# Antibody Fv substitutions against bis(5'-nucleosyl)-tetraphosphatase

This site on bis(5'-nucleosyl)-tetraphosphatase [asymmetrical] sets hydrophobic helix side chains beside loops bearing lysines and aspartates. A binder has to cover the nonpolar surface while giving nearby charges a partner or leaving them in water. All structures and binding effects described here are computed rather than measured.

Target sequence: MDKSCGVVLFNSGKVLLLRHSSISSRGGGHWDFPKGHIDDGETEIQTALRELVEETGIEQVKVVDGFRDTIIYTFSGGQEQIGKEVVFFLATTKESKVTLSHEHIDYSWLDFDSAFSRLTYDNARQVLRNAIEFYVNV

Starting Fv: VH: QVQLVQSGAEVKKPGASVKVSCKAFGYTFTNFDIHWVRQAPGQGLEWVGWIDPQFDVTNYAQKFQGRVTMTRDTSISTAYMELSRLRSDDTAVYYCARAAGFGNVLNIWGQGTMVTVSS VL: DIQMTQSPSSVSASVGDRVTIACRASESISSNLNWYQQRPGKAPQLLIYAASFLKSGVPSRFSGSGSGTDFTLTINSLQPEDFATYYCQQHYSDSITFGGGTKLEIK

Folding the sequences together gives this model.
């Protein structure tokens, strides 16, 4: 099982989405939340925050306790099906400046409707809904 | 339980200042912004501003720039709003509210503090 | 600032009625709109967020719709506890604003 961790990150009613490079192996140019692979010895939250800093330069965040949502899917690796798990946490920031890593070609701070439309995958859309519902009701 | 408890009613003369407190219970105070919203008698809701208690960052409605100061004391989980150079049209109930979620959703409200400004 | 215009300013209705309240923004706010209910003598309470999603515990007779500049709150089969004042609130900009309110009175 391949594993990544990421963050649904809000700033003043907008959520941060990143656009992967078209050179990326899985359909390049897709829009998703900041995320990346877990390293040996890391916790899920350590991974999520490290990848956020690496991909965006954003360091000052507030993690919202109690939200953890998981996407599980498979993709083809030649003749094999490869399982993937992505764990998302919820956080907020007051930083708006983004410094992209080489893996990303664009970013956007988007309101809910725009982010929902911009996201490439339905399971990420469901994570966004779950995050908003959680945060409003906590 | 999660709640916000505000200081008691105040009566002030024009030209004075008032400082209203808002004490948070049942959650981590620094994780959520505190908004202040007022309501004059028989009138609608008017946003005054917010404070981020973790980073001590504020944002005030333009109408109140120069007259309002929002502060907090994280050691006692309390936010404050001070309004100076009071005039009779500042008479209102002042609410604090905790913003949560996407886009300043005010999901927990204090009970309100009546501030009366009269000569 | 983004101006929020509510209509009507008041409405009289009977228990069991369907009531629609409108809110219009002076510029597009996408779906960045909340609805609040305020009963007499009480603080406001969140009812709907992101234009159309009910807060947990809000009865299904409430619904919200709209995007851009035009939004509605609908109450199907009005109940006695629904007689209150309703406010819309935009959060698209850093300077949030409320509508002027709609008072729902018993006929």
């Amino acid at each position: 099982m391949d594993k990544s961790c990421g963050v649904v990150l809000f700033n003043s009613g907008k959520v941060l989405l990143l656009r992967h490079s078209s050179i990326s192996s899985r359909g390049g140019g897709h829009w998703d939340f900041p995320k990346g692979h877990i390293d040996d010895g890391e916790t899920e939250i350590q991974t999520a925050l490290r990848e956020l800093v690496e991909e965006t330069g954003i360091e000052q965040v507030k993690v919202v306790d109690g939200f953890r949502d998981t996407i599980i899917y498979t993709f083809s690796g030649g003749q094999e099906q490869i399982g993937k798990e992505v764990v998302f946490f919820l956080a907020t920031t007051k930083e708006s400046k983004v410094t992209l890593s080489h893996e990303h070609i664009d970013y956007s701070w988007l309101d809910f409707d725009s982010a929902f439309s911009r996201l490439t995958y339905d399971n990420a859309r469901q994570v966004l809904r779950n995050a908003i519902e959680f945060y409003v009701n906590v | 339980q999660v709640q916000l408890v505000q200081s008691g009613a105040e009566v002030k003369k024009p030209g004075a200042s008032v400082k209203v407190s808002c004490k948070a219970f049942g959650y981590t105070f620094t994780n959520f912004d505190i908004h202040w919203v007022r309501q004059a008698p028989g009138q609608g809701l008017e946003w005054v501003g917010w404070i981020d208690p973790q980073f001590d960052v504020t944002n005030y409605a333009q109408k109140f720039q120069g007259r309002v100061t929002m502060t907090r004391d994280t050691s006692i989980s309390t936010a404050y709003m001070e309004l100076s150079r009071l005039r009779s049209d500042d008479t209102a109930v002042y609410y604090c509210a905790r913003a949560a979620g996407f886009g300043n959703v005010l999901n927990i409200w204090g009970q309100g503090t009546m501030v009366t400004v009269s000569s | 600032d983004i101006q929020m215009t509510q209509s009507p300013s008041s409405v009289s209705a009977s228990v069991g009625d369907r009531v629609t309240i409108a809110c219009r923004a002076s510029e597009s706010i996408s779906s960045n709109l909340n609805w609040y209910q305020q009963r007499p003598g009480k603080a406001p309470q969140l009812l709907i967020y992101a234009a159309s999603f009910l807060k947990s515990g809000v009865p299904s007779r409430f619904s919200g719709s709209g995007s851009g500049t035009d939004f509605t709150l609908t109450i199907n089969s009005l109940q006695p506890e629904d007689f209150a004042t309703y406010y819309c609130q935009q959060h698209y900009s850093d300077s949030i604003t409320f509508g002027g309110g709609t008072k729902l009175e018993i006929k």

Numbering is sequential along each chain. Each step modifies the reference, the best design so far.

## Step 1: light-chain N32Y

Light-chain N32, in CDR-L1, only grazes target G13 and D111. With tyrosine there, predicted binding is about the same, so the reference stands.

The tyrosine lies against target G13, D111 and F112 and hydrogen-bonds to the G13 and F112 backbones. Heavy-chain F102 loses contact with target F112, which may offset the gain.

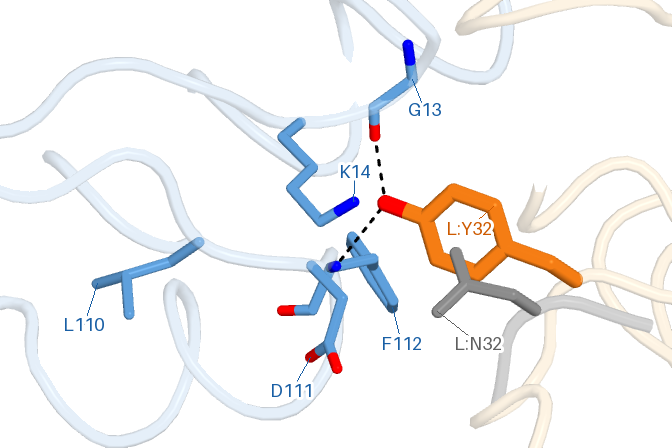
Light-chain N32Y, old side chain gray and new orange, with target G13, D111 and F112 in blue. Each close-up shows one of several predicted models, with close polar atoms joined by dashes; a bond that most other predictions lack is treated as absent in the text.

## Step 2: heavy-chain G101I and G103N

In CDR-H3, heavy-chain G101 brushes target Y135 and V136, and heavy-chain G103 brushes target G13. The double substitution is predicted to bind worse than the reference and is dropped.

No reliable pose emerges. The loop may need glycine's small size or flexibility at one or both positions.

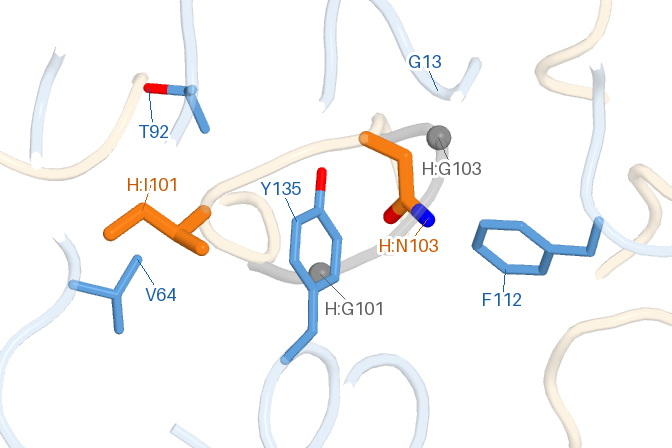
Heavy-chain G101I and G103N near target G13, F112 and Y135, with the old binder overlaid on the new pose.

## Step 3: heavy-chain A100P

Heavy-chain A100, in CDR-H3, rests on target Y135. Modelled binding is stronger with proline, and this variant becomes the reference.

Proline reaches both Y135 and V136 on the target helix, and heavy-chain N31 gains a backbone hydrogen bond to target Y135. The ring probably adds nonpolar contact while steadying the loop.

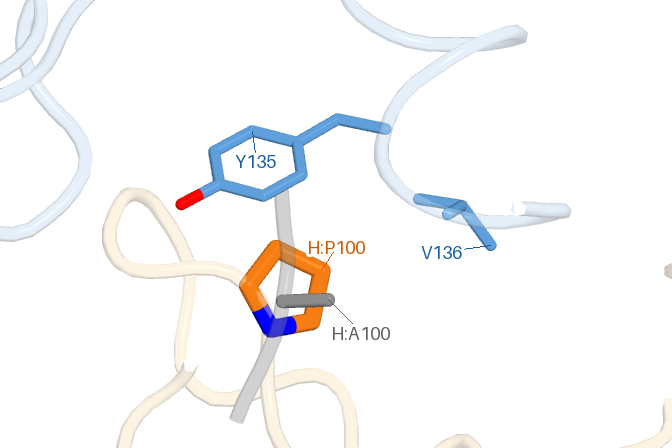
Heavy-chain A100P beside target Y135 and V136.

## Step 4: heavy-chain P100Y

Tyrosine replaces the proline lying against target Y135 and V136. The result is a large loss of predicted affinity, and proline stays.

The complex cannot be modelled with confidence. A bulky aromatic may not fit here, and any shaping of the loop by proline is gone.

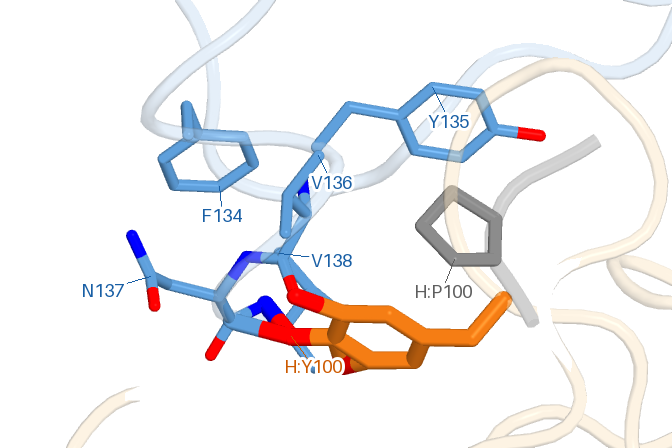
Heavy-chain P100Y with target residues F134 through V138.

## Step 5: heavy-chain D52Y

Heavy-chain D52, in CDR-H2, forms salt bridges with target K62 and K94. Predicted affinity falls sharply with tyrosine, so aspartate is kept.

The variant's pose is uncertain. A likely cause is that a large neutral ring cannot balance the two lysines as the carboxylate does.

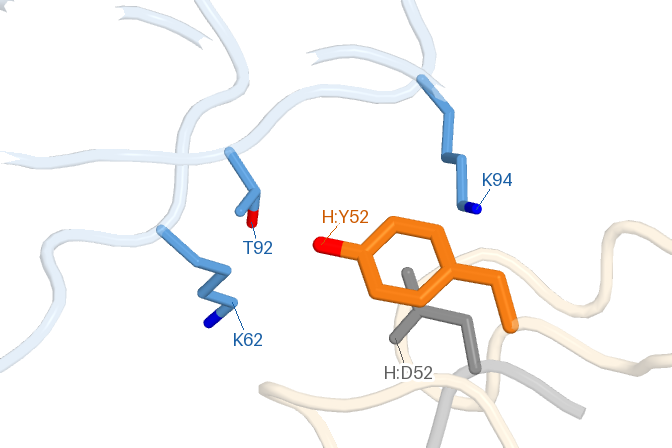
Heavy-chain D52Y with target K62, T92 and K94.

## Step 6: heavy-chain F102K

Heavy-chain F102, in CDR-H3, sits against target F10 and I132. Putting lysine there greatly weakens predicted binding, and the reference is unchanged.

No dependable binding geometry is found. This hydrophobic patch presumably offers nothing to repay burying a charge.

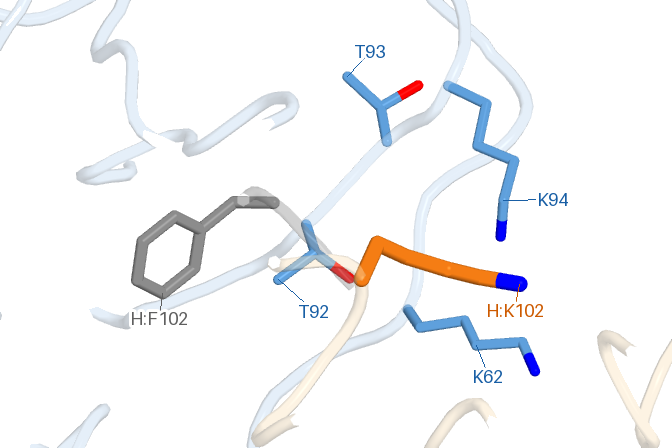
Heavy-chain F102K near target K62, T92 and K94, with the old binder overlaid on the new pose.

## Step 7: heavy-chain F55Q

Heavy-chain F55, in CDR-H2, covers target Q60, V61 and K62. The glutamine variant is computed to be worse than the reference and is set aside.

Glutamine contacts target K94 instead, and heavy-chain W50 loses its contact with that lysine. A flexible polar side chain seems to cover this loop less well than a flat ring.

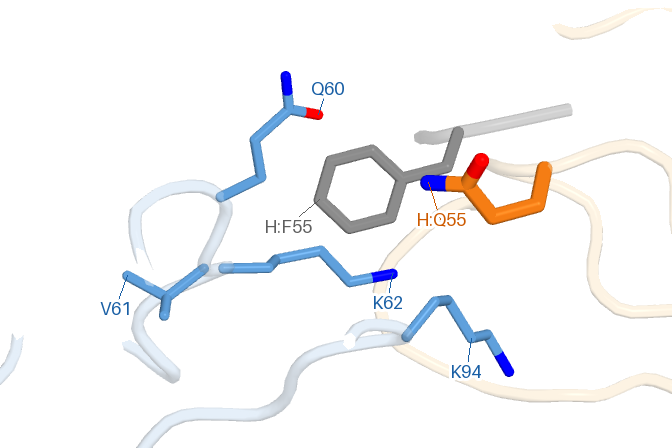
Heavy-chain F55Q with target Q60, V61, K62 and K94.

## Step 8: heavy-chain G101P and light-chain N32Y

Heavy-chain G101 makes a backbone hydrogen bond to target Y135, while light-chain N32 hardly reaches target D111. Expected binding strength for the pair is lower than for the reference, so neither is adopted here.

Proline contacts target T92 and Y135, but the backbone bonds from heavy-chain positions 101 and 31 to Y135 vanish. The tyrosine repeats its step 1 contacts. Proline, lacking an amide hydrogen, is the likelier cause, since N32Y alone is neutral, though on an earlier reference.

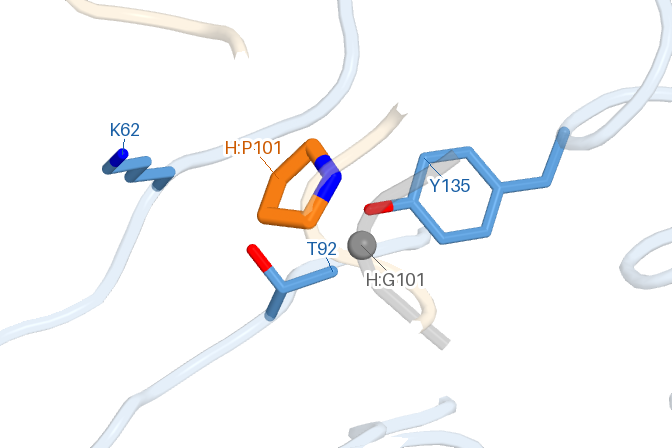
Heavy-chain G101P with target K62, T92 and Y135.

## Step 9: heavy-chain Q54Y

Heavy-chain Q54, in CDR-H2, leans on target K62. Tyrosine brings a large gain in predicted affinity and joins the reference.

It contacts the same lysine, perhaps giving its aliphatic stem a broader face to rest on. Heavy-chain F55 now also reaches target T93 and K94, and heavy-chain N31 reaches target V64, although heavy-chain D33 loses its salt bridge to target K94. Closer packing nearby may therefore share in the effect.

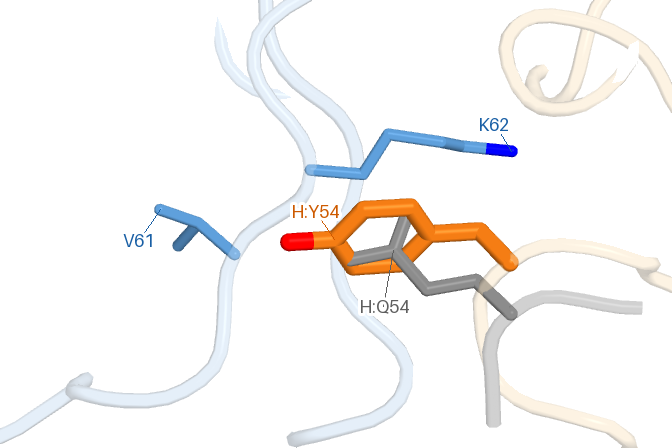
Heavy-chain Q54Y beside target V61 and K62.

## Step 10: heavy-chain P100F and F102H

Heavy-chain P100 touches target Y135 and V136. Heavy-chain F102 touches both too, along with target F10, F112 and I132, and shares a backbone hydrogen bond with target G13. Predicted affinity drops steeply when both are replaced, and the reference holds.

The new phenylalanine meets target F10, V64, L90, T92 and Y135, while the histidine lands by target K94. New hydrogen bonds form elsewhere, but those from heavy-chain N31 and G101 to target Y135 break. CDR-H3 appears displaced from its hydrophobic seat, and either substitution could be responsible.

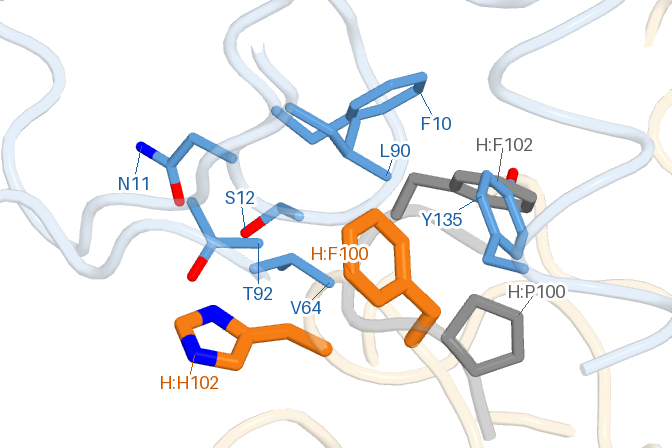
Heavy-chain P100F and F102H near target F10, V64 and Y135, with the old binder overlaid on the new pose.

## Step 11: heavy-chain T30E and light-chain Y49L

Heavy-chain T30, in CDR-H1, makes a backbone hydrogen bond to target K62, and light-chain Y49, in the framework, abuts target V136. Together the substitutions loosen predicted binding greatly and are discarded.

Both new residues keep those contacts, though heavy-chain V105 loses target V136. Thinner coverage of that valine may contribute, but the contacts do not explain so large a loss.

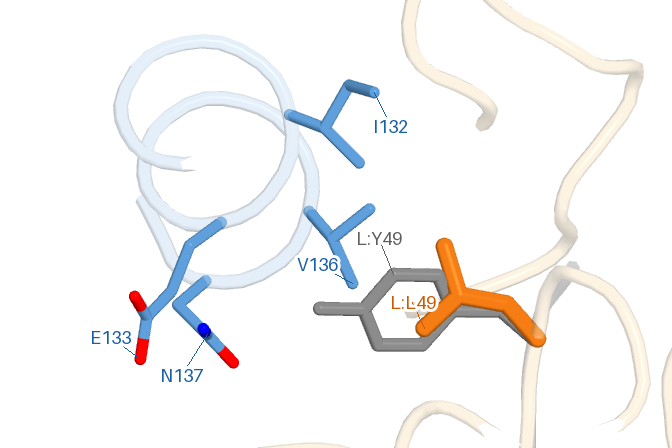
Light-chain Y49L with target I132, E133, V136 and N137.

## Step 12: light-chain S56N

Light-chain S56, in CDR-L2, lies against target N137 and makes a backbone hydrogen bond to it. The asparagine variant is predicted to be roughly equivalent, so serine remains.

Both interactions persist, probably because they depend little on which small polar side chain is present.

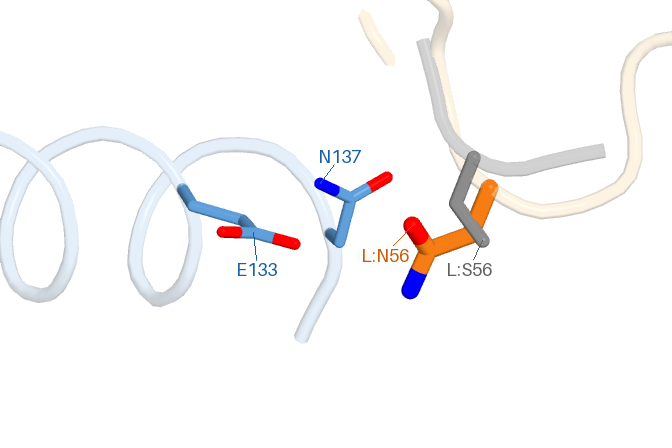
Light-chain S56N beside target E133 and N137.

## Step 13: heavy-chain F55I

Heavy-chain F55 now spans target Q60, V61, K62, T93 and K94. Modelled binding is far weaker with isoleucine, and phenylalanine is retained.

Isoleucine keeps only target K94, and heavy-chain N31 loses target V64. Taken with the glutamine result, this suggests that the ring's shape and reach matter, beyond hydrophobicity alone.

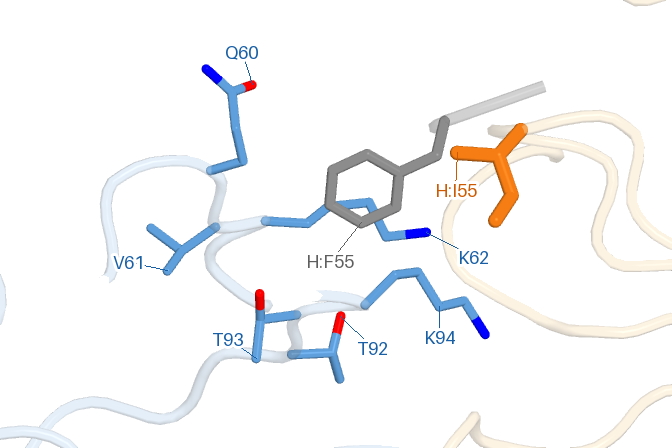
Heavy-chain F55I with target Q60, V61, K62, T93 and K94.

## Step 14: light-chain N32Y and H91G

Light-chain N32 skims target D111, and light-chain H91, in CDR-L3, has no consistent target contact. The pair yields a gain in predicted affinity, and both enter the reference.

Tyrosine again contacts target G13, D111 and F112 and bonds to the G13 and F112 backbones, while the glycine makes no lasting contact. Hydrogen bonds appear from light-chain D94 to target S12 and from heavy-chain T28 to target D65, as heavy-chain F102 gives up target G13, Y135 and V136. Removing the histidine may let the loops settle around the tyrosine, but neither substitution is tested alone on this background.

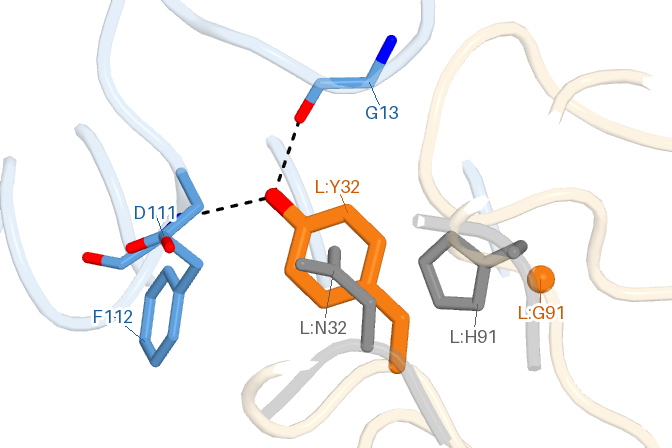
Light-chain N32Y and H91G with target G13, D111 and F112.

## Step 15: heavy-chain F32I and light-chain S30R

Heavy-chain F32, in CDR-H1, presses on target Y135 and V138, and light-chain S30, in CDR-L1, hydrogen-bonds to target D111. Predicted affinity goes far down with this pair, which is not kept.

Arginine forms a salt bridge with target D111 and a hydrogen bond with target S114, but isoleucine only grazes target K62 and V138. Heavy-chain N31 also loses target V64 and D65. Lost aromatic packing may outweigh the new charge pair, though the two effects are not separated.

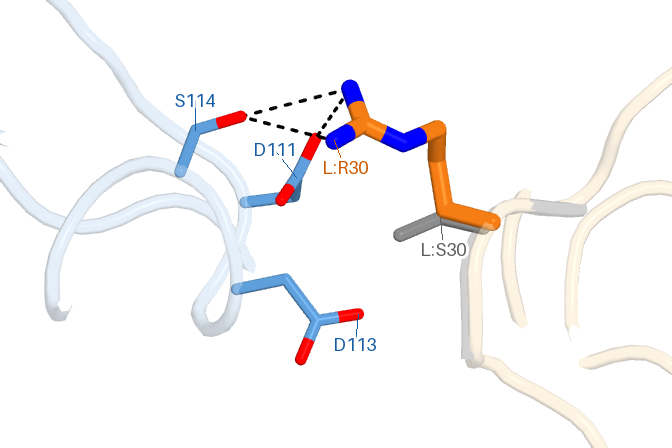
Light-chain S30R with target D111, D113 and S114.

## Heavy-chain Q54Y and A100P with light-chain N32Y and H91G

The best design of the series carries these four substitutions. It is predicted to bind far better than the start, with a confidently modelled interface.

Final Fv: VH: QVQLVQSGAEVKKPGASVKVSCKAFGYTFTNFDIHWVRQAPGQGLEWVGWIDPYFDVTNYAQKFQGRVTMTRDTSISTAYMELSRLRSDDTAVYYCARAPGFGNVLNIWGQGTMVTVSS VL: DIQMTQSPSSVSASVGDRVTIACRASESISSYLNWYQQRPGKAPQLLIYAASFLKSGVPSRFSGSGSGTDFTLTINSLQPEDFATYYCQQGYSDSITFGGGTKLEIK

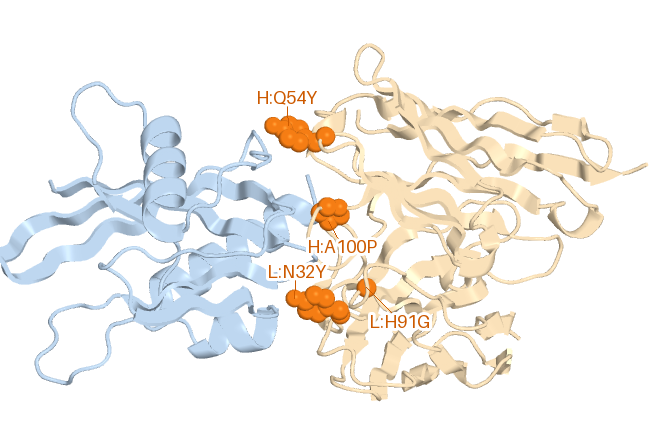
The whole final complex, target pale blue and binder pale orange, with side chains that differ from the start as orange spheres.

## What the target wants from a binder

At the hydrophobic surface formed by target F10, F112, I132, Y135 and V136, the predictions favor a CDR-H3 with compact heavy-chain P100 and aromatic heavy-chain F102. At the loops carrying target K62 and K94, they favor acidic heavy-chain D52 alongside the rings of heavy-chain Y54 and F55. Near target G13 and F112, light-chain Y32 is favored in combination with light-chain G91. Light-chain position 56 accepts serine or asparagine.

Evidence from paired substitutions alone supports keeping glycine at heavy-chain 101 and 103, threonine at heavy-chain 30, and aromatics at heavy-chain 32 and light-chain 49. The changes most clearly disfavored by the predictions are a large ring at heavy-chain 100, lysine at heavy-chain 102, trading the heavy-chain 52 carboxylate for a ring, and removing the ring at heavy-chain 55.